# Substitutions in a nanobody designed against the toxin HicA

The starting design is a nanobody that rests against helices and neighbouring loops of the bacterial toxin HicA. All structures here are computed rather than measured, as is every gain, loss or tie in binding.

Target: MTEKILGQMRREPTNVRFSALLKVCTQYFGEPRRSGTSHAVFKTPWPGDPRVNIQNDNGKAKAYQVRQVLQAIEKLTESQHAR

Starting nanobody: EVQLQASGGGLVQAGGSLRLSCAASGRTFSIVISAWFRQAPGKEREFVTAIHLALGRASYTDSVKGRFTISRDNAKNTVYLEMNSLKPEDTAVYYCATSNQGWGDYASRPEDYNYWGQGTQVTVSS

The predicted pose of the binder on its target:
Amino acid sequence: MTEKILGQMRREPTNVRFSALLKVCTQYFGEPRRSGTSHAVFKTPWPGDPRVNIQNDNGKAKAYQVRQVLQAIEKLTESQHAR
Amino acid sequence: EVQLQASGGGLVQAGGSLRLSCAASGRTFSIVISAWFRQAPGKEREFVTAIHLALGRASYTDSVKGRFTISRDNAKNTVYLEMNSLKPEDTAVYYCATSNQGWGDYASRPEDYNYWGQGTQVTVSS
Repeated sequence: MTEKILGQMRREPTNVRFSALLKVCTQYFGEPRRSGTSHAVFKTPWPGDPRVNIQNDNGKAKAYQVRQVLQAIEKLTESQHAR
Repeated sequence: EVQLQASGGGLVQAGGSLRLSCAASGRTFSIVISAWFRQAPGKEREFVTAIHLALGRASYTDSVKGRFTISRDNAKNTVYLEMNSLKPEDTAVYYCATSNQGWGDYASRPEDYNYWGQGTQVTVSS
């Protein structure tokens, strides 16, 4: 499931559901620090950018946040790998 | 709440193999790291291995590298430990544990894990 959503995020960042992005973020970064029906904020192991903040835009995720999440996952992969 | 059930332990001769399973149930959606620890009689619980469930990346304590392999089946909420070339010093109760945070070096510390299984006994005879 996560692999399919990641593929969609890469191919069509403008066509990703908020609920799908929320699941991906939770799987990689854990339970959100703050969440509501309209947005969620996740902790990252690094200070500053990229941040993992996502917003519900009429059931869809914002495309720039989809791209930020992909960037954050890549950085997480590099950080865990370096250790 | 997360419940963890470890299984697959037993008695095996040195050089043998065992496969442990850790099945998770409950609020499994936010598990980030799954790990195995072990505790021999009279010793402190020690880190064996961990895996980041989404990334699939594993880390191992030095004494088990090349002999033990951690893997996951996320669809089944289950983590496995394949133990090969077992030695008498691997004798211990093996505990699985999970964390909803997977940050840095603290993944090897028992205090960073939220939920623990009851453990399964592994005994390696010469």

Residues are numbered sequentially along each chain, without antibody-specific numbering. In the binder's CDR1, Arg27 and Ser30 meet target Glu31. In CDR2, His52, Ala54, Leu55 and Arg57 span a surface running from target Gln27 and Tyr28 to the helix bearing Leu76, Thr77, Gln80 and His81. In CDR3, Trp103 lies against target Lys43 and Pro45. Each mutant is made from the running best, initially this design, and compared with it.

## A54V

Binder Ala54, in CDR2, nestles against target Gln27 and Tyr28. The A54V complex is predicted to bind less tightly than the running best. No reliable pose emerges, suggesting that branched valine needs more room than the site offers.

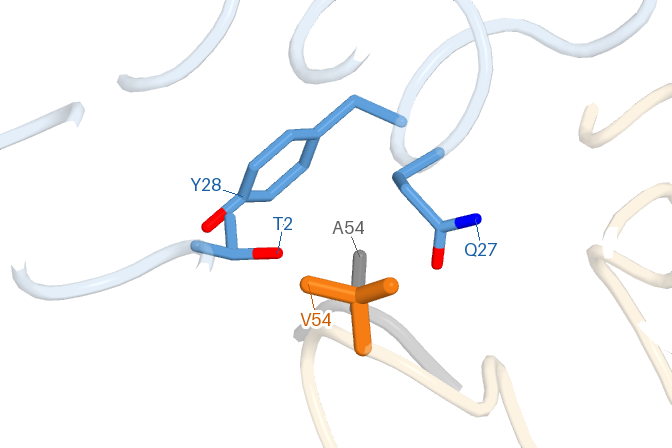
A54V with target Thr2, Gln27 and Tyr28; in close-ups, old side chains are gray, new ones orange and target residues blue. Each close-up shows one of several predicted models, with close polar atoms joined by dashes; the text goes by what most predictions agree on, which may be fewer bonds.

## A54L

Leucine now replaces the same alanine beside target Gln27 and Tyr28. Once A54L is made, the predicted interaction is severely undermined. The pose is again uncertain, and the heavier penalty for a larger side chain points to crowding.

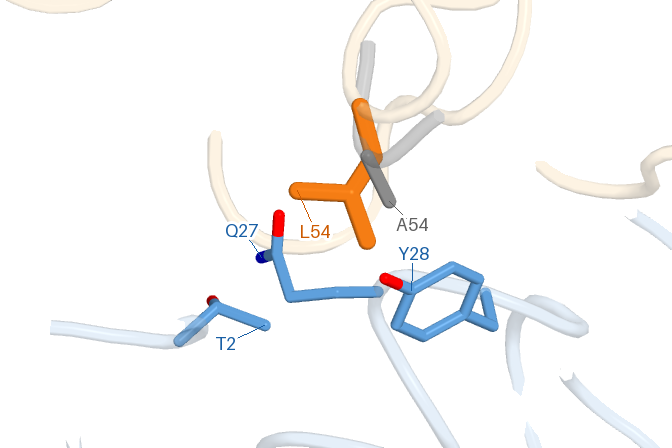
A54L with target Thr2, Gln27 and Tyr28.

## L55Q and R57S

In CDR2, Leu55 contacts target Tyr28, Leu76, Thr77 and Gln80. Arg57 lies along target Gln80 and His81 and hydrogen-bonds to the backbone of Thr77 and Gln80. Together, L55Q and R57S greatly weaken predicted affinity. The binder cannot be placed with confidence. Lost nonpolar contact is a plausible cause, though either substitution could be responsible.

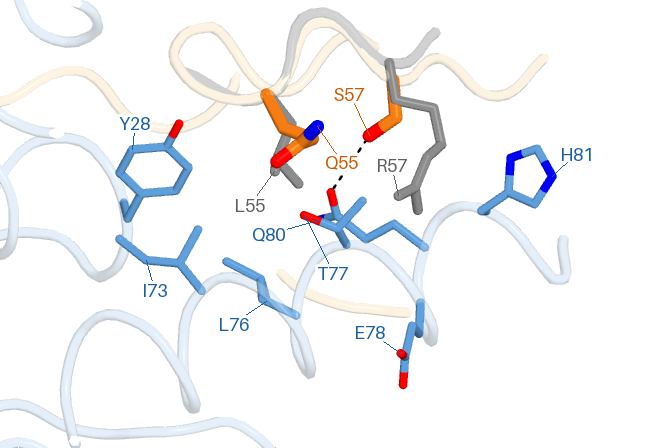
L55Q and R57S with target Tyr28, Ile73, Leu76, Thr77, Gln80 and His81.

## R27Y and L55P

Binder Arg27 forms a salt bridge with target Glu31, while Leu55 sits between target Tyr28 and the Leu76 helix. This mutant is expected to bind far less tightly than the running best. Its pose is unresolved. Tyrosine cannot keep the charge pair and proline may distort CDR2, but their effects cannot be separated.

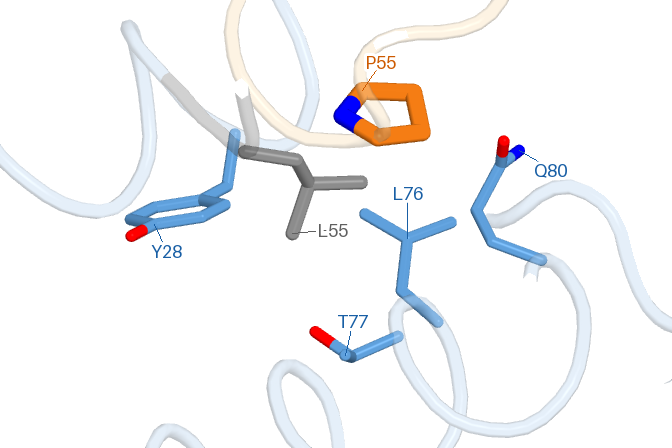
L55P with target Tyr28, Leu76, Thr77 and Gln80.

## L55D

Binder Leu55 is now changed alone, at its seat on target Tyr28, Leu76, Thr77 and Gln80. The L55D complex is predicted to be much weaker than the running best. No dependable pose is found, probably because burying a carboxylate against this largely nonpolar patch is costly.

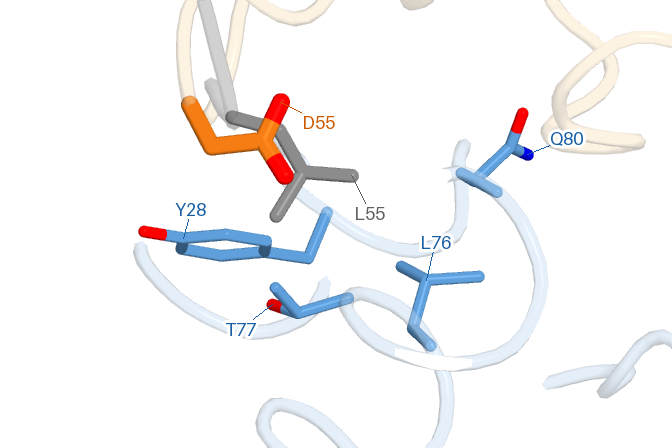
L55D, laid onto the earlier design's pose, with target Tyr28, Leu76, Thr77 and Gln80.

## R57I and G104S

Binder Arg57 hydrogen-bonds to the backbone of target Thr77 and Gln80, whereas Gly104, in CDR3, has no lasting target contact. Once R57I and G104S are made, the modelled interaction is strengthened, and this mutant becomes the running best.

Ile57 gives up the hydrogen bonds but lies against target Thr77, Gln80 and His81, while Ser104 gains a hydrogen bond to Gln80. Nonpolar contact along the helix and the new polar link could each contribute.

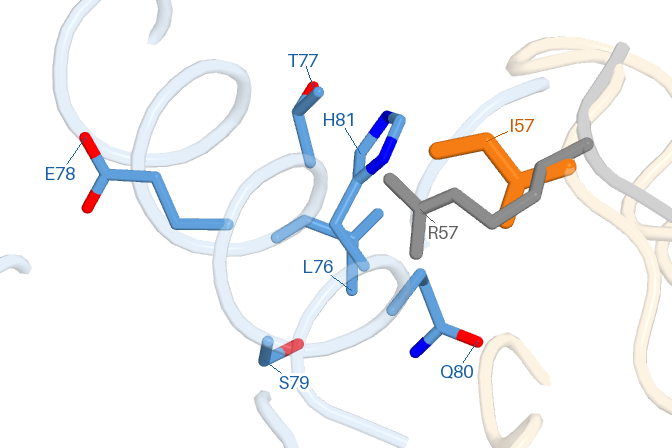
R57I with target residues Leu76 through His81.

## D105L

Binder Asp105, in CDR3, only grazes target Arg83. D105L leaves predicted affinity about as it is, and is not kept.

Leu105 rests on target Gln80 and hydrogen-bonds to it through its own backbone. Binder Phe29 gains contact with target Thr26, and binder Ser30 a hydrogen bond to Glu31, but Leu55 loses touch with Gln80. Added contacts need not yield a net gain.

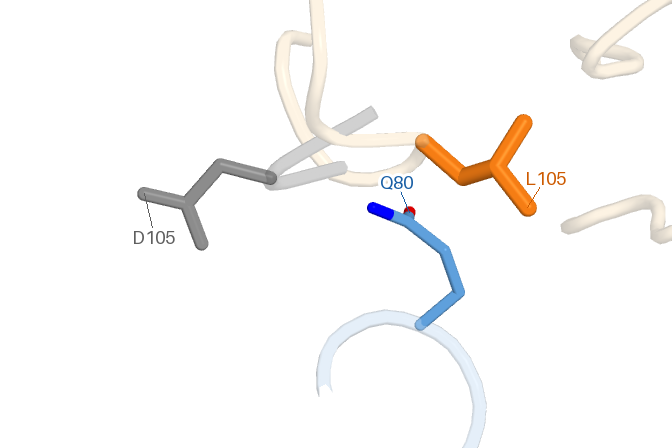
D105L with target Gln80, the old binder laid onto the new pose.

## W103D and Y106Q

In the running best, Trp103 covers target Lys43, Thr44 and Pro45, and Tyr106, also in CDR3, brushes target Arg83. The mutant with W103D and Y106Q is expected to bind far less tightly. It has no trustworthy pose. Trp103 had more contact to lose, making aspartate the likelier culprit, although the pair does not establish this.

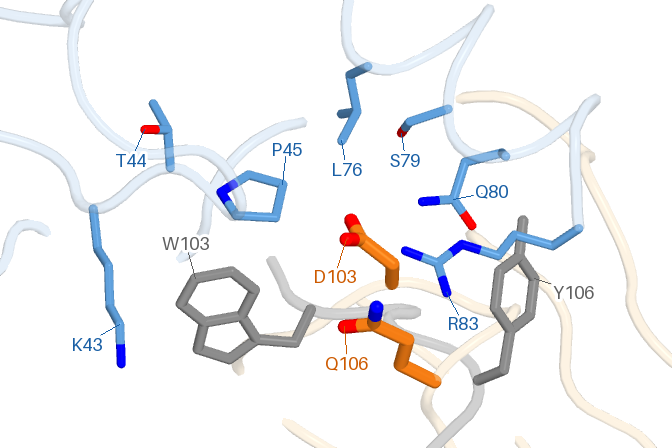
W103D and Y106Q, laid onto the earlier design's pose, with target Lys43, Thr44, Pro45, Gln80 and Arg83.

## F29L and G102D

The backbone of binder Phe29, in CDR1, hydrogen-bonds to target Gln27. Binder Gly102, in CDR3, makes a backbone-to-backbone hydrogen bond with the target's own Phe29. With F29L and G102D, the complex is predicted to be far weaker. Its pose is uncertain. Aspartate may fit poorly so near the target backbone, or leucine may reshape CDR1.

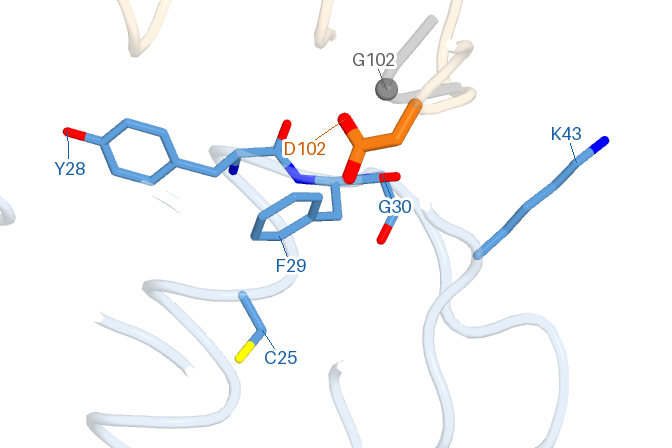
G102D, laid onto the earlier design's pose, with target Cys25, Tyr28, Phe29, Gly30 and Lys43.

## G102A and W103R

Binder Gly102 pairs with the backbone of target Phe29, and Trp103 covers target Lys43 through Pro45. Once G102A and W103R are made, the predicted interaction is strengthened, and both join the running best.

Ala102 keeps the backbone bond and adds contact with target Phe29 and Leu76. Arg103 leaves the tryptophan's site, and its backbone hydrogen-bonds to target Gln80. Binder His52 also reaches Leu76, while binder Asn100 loses its contacts with Glu31. A methyl group filling a small nonpolar space is an appealing explanation, but neither substitution is tested alone.

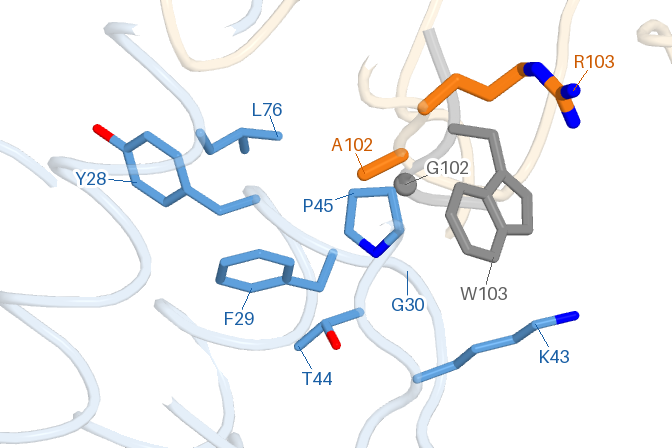
G102A and W103R with target Tyr28, Phe29, Lys43, Pro45 and Leu76.

## L55F and S104A

Binder Leu55 still contacts target Tyr28, Leu76, Thr77 and Gln80, while Ser104 now rests on target Pro45. Together, L55F and S104A sharply weaken predicted affinity.

Phe55 keeps the leucine's partners and adds target Ile73, and Ala104 stays on Pro45. Binder Tyr106 gains a hydrogen bond to the backbone of Gln80, while His52 loses Leu76. These contacts do not explain so large a drop, though the ring's bulk or the missing hydroxyl might.

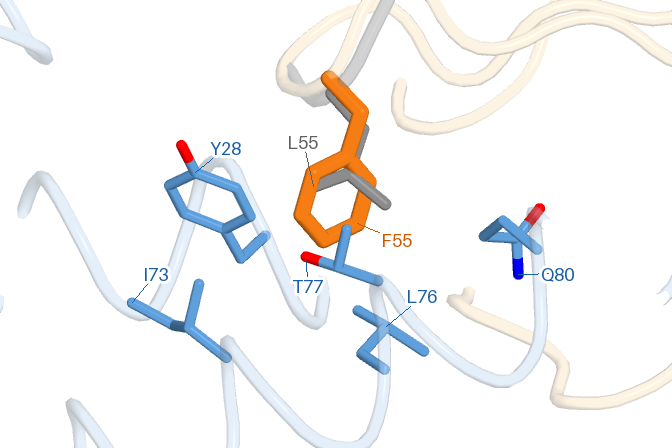
L55F with target Tyr28, Ile73, Leu76, Thr77 and Gln80.

## Q101R

Binder Gln101, in CDR3, hydrogen-bonds to the backbone of target Phe29. The Q101R mutant is expected to bind less tightly than the running best. Arg101 loses that bond and lies against target Lys43, so repulsion between positive charges probably adds to the cost.

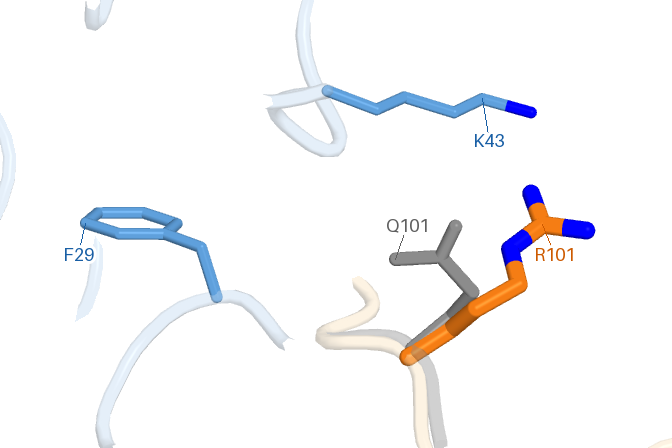
Q101R with target Phe29 and Lys43.

## Q101G and S104L

Binder Gln101 bonds to the backbone of target Phe29, and Ser104 touches target Pro45. The complex carrying Q101G and S104L is predicted to bind far less tightly than the running best.

Gly101 makes no persistent contact. The backbone of Leu104 hydrogen-bonds to target Gln80, but binder Arg103 loses its bond to that residue, Ala102 its bond to target Phe29, and His52 its contact with Leu76. CDR3 appears to shift, through glycine's flexibility, leucine's bulk or both.

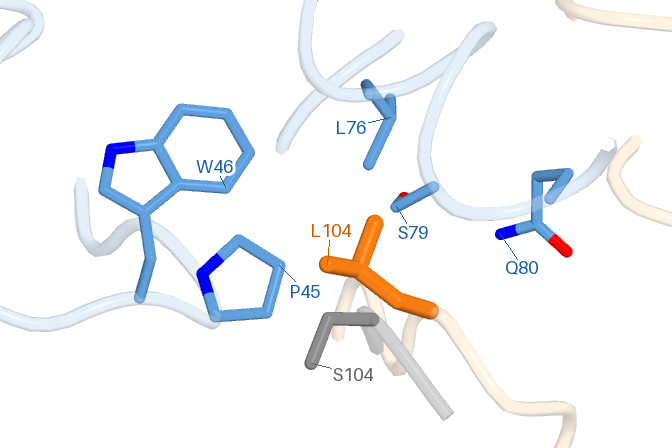
S104L with target Pro45, Trp46, Leu76, Ser79 and Gln80.

## S30A and A54V

Binder Ser30 touches target Glu31, and Ala54 sits against target Gln27 and Tyr28. Once S30A and A54V are made, the modelled interaction is badly undermined. No convincing pose remains. Valine alone was unfavorable in the starting design, so crowding may recur, but the share due to S30A is unknown.

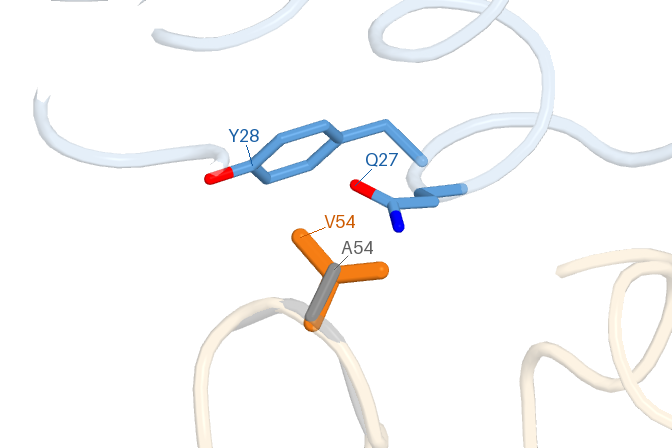
A54V, laid onto the earlier design's pose, with target Gln27 and Tyr28.

## V32Y and A54L

Binder Val32, in CDR1, skims target Thr26 through Gly30, near where Ala54 meets Gln27 and Tyr28. V32Y with A54L greatly weakens predicted affinity. The pose is unreliable. Both add bulk over the same stretch of target, and the earlier result for A54L suggests it could account for the loss by itself.

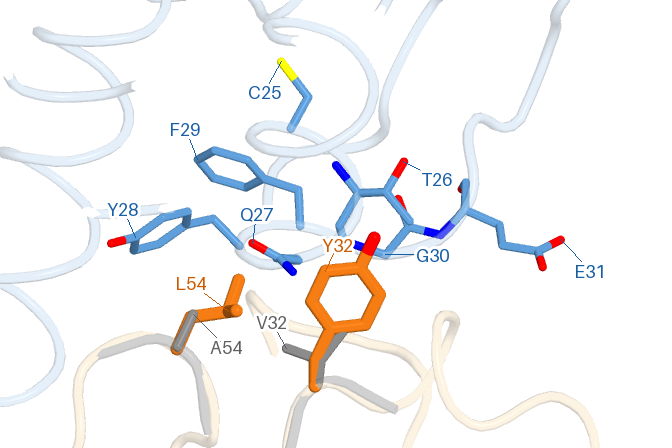
V32Y and A54L, laid onto the earlier design's pose, with target Cys25 through Glu31.

## L55I

Binder Leu55, against target Tyr28, Leu76, Thr77 and Gln80, is exchanged for its isomer. The L55I mutant is expected to bind about as well as the running best, and leucine is retained.

Ile55 keeps these contacts except Gln80, while binder Ser59 gains a hydrogen bond to target Arg83. Size and nonpolar character seem to matter more here than the position of the branch.

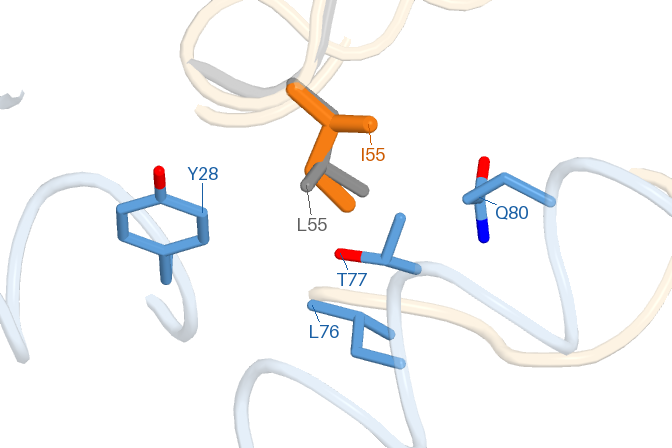
L55I with target Tyr28, Leu76, Thr77 and Gln80.

## Y106Q

Binder Tyr106 has no sustained target contact in the running best. The Y106Q complex is predicted to bind more tightly, and the substitution is kept.

Gln106 makes no lasting contact either, so the contacts do not explain the gain. An effect on the shape of CDR3 is possible. The result also strengthens the suspicion that W103D caused the earlier pair's loss, although the surrounding sequence has since changed.

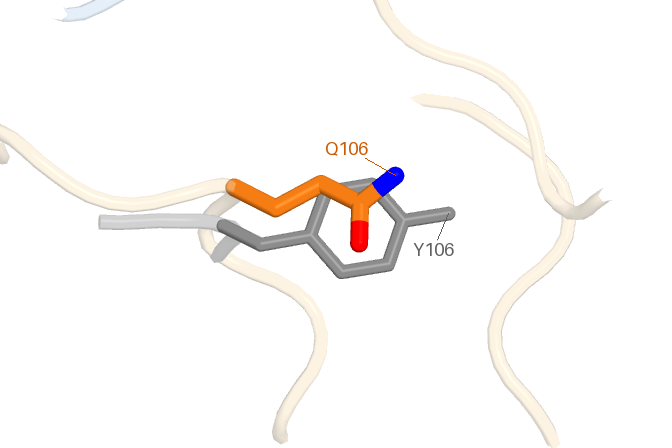
Y106Q, with no target residue close enough to be drawn.

## The resulting design

The best design overall carries R57I, G102A, W103R, G104S and Y106Q. It is predicted to bind far more tightly than the starting nanobody, and its interface is modelled with confidence.

Final nanobody: EVQLQASGGGLVQAGGSLRLSCAASGRTFSIVISAWFRQAPGKEREFVTAIHLALGIASYTDSVKGRFTISRDNAKNTVYLEMNSLKPEDTAVYYCATSNQARSDQASRPEDYNYWGQGTQVTVSS

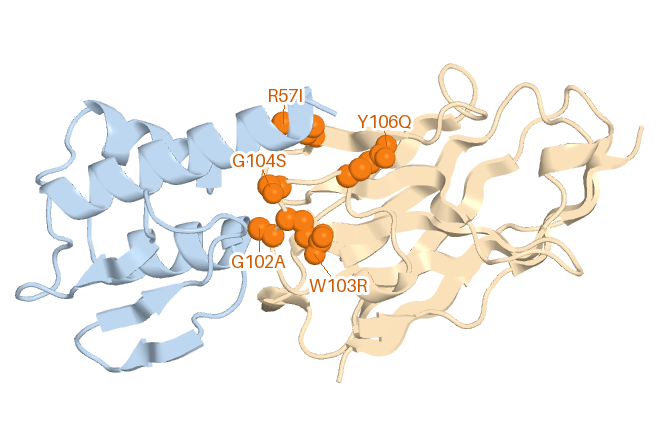
The whole final complex, with the target pale blue, the binder pale orange and side chains that differ from the start as orange spheres.

## What HicA asks of a binder

The predictions favor a close, largely nonpolar fit around target Tyr28, Phe29, Leu76 and Thr77. Binder position 54 does best with alanine, and position 55 with a medium aliphatic side chain, leucine or isoleucine. His52 contacts target Tyr28 and Leu76 and hydrogen-bonds to the Tyr28 backbone, while Ile57 extends the contact to Gln80 and His81. At the edge, Arg27 and Ser30 stay on target Glu31, though neither is tested alone.

In CDR3, the favored combination is neutral, polar Gln101, small Ala102 against target Phe29 and Leu76, Arg103 with its backbone bonded to Gln80, and Ser104 on Pro45. The gains at positions 57 and 102 to 104 all come in pairs, so individual credit is uncertain. Glutamine is preferred to tyrosine at 106, away from direct contact.

The predictions disfavor extra bulk at 54, a negative charge at 55, and a positive charge at 101 beside target Lys43. More tentatively, because the evidence comes from paired substitutions, they disfavor glutamine, proline or phenylalanine at 55 and aspartate at 102 or 103.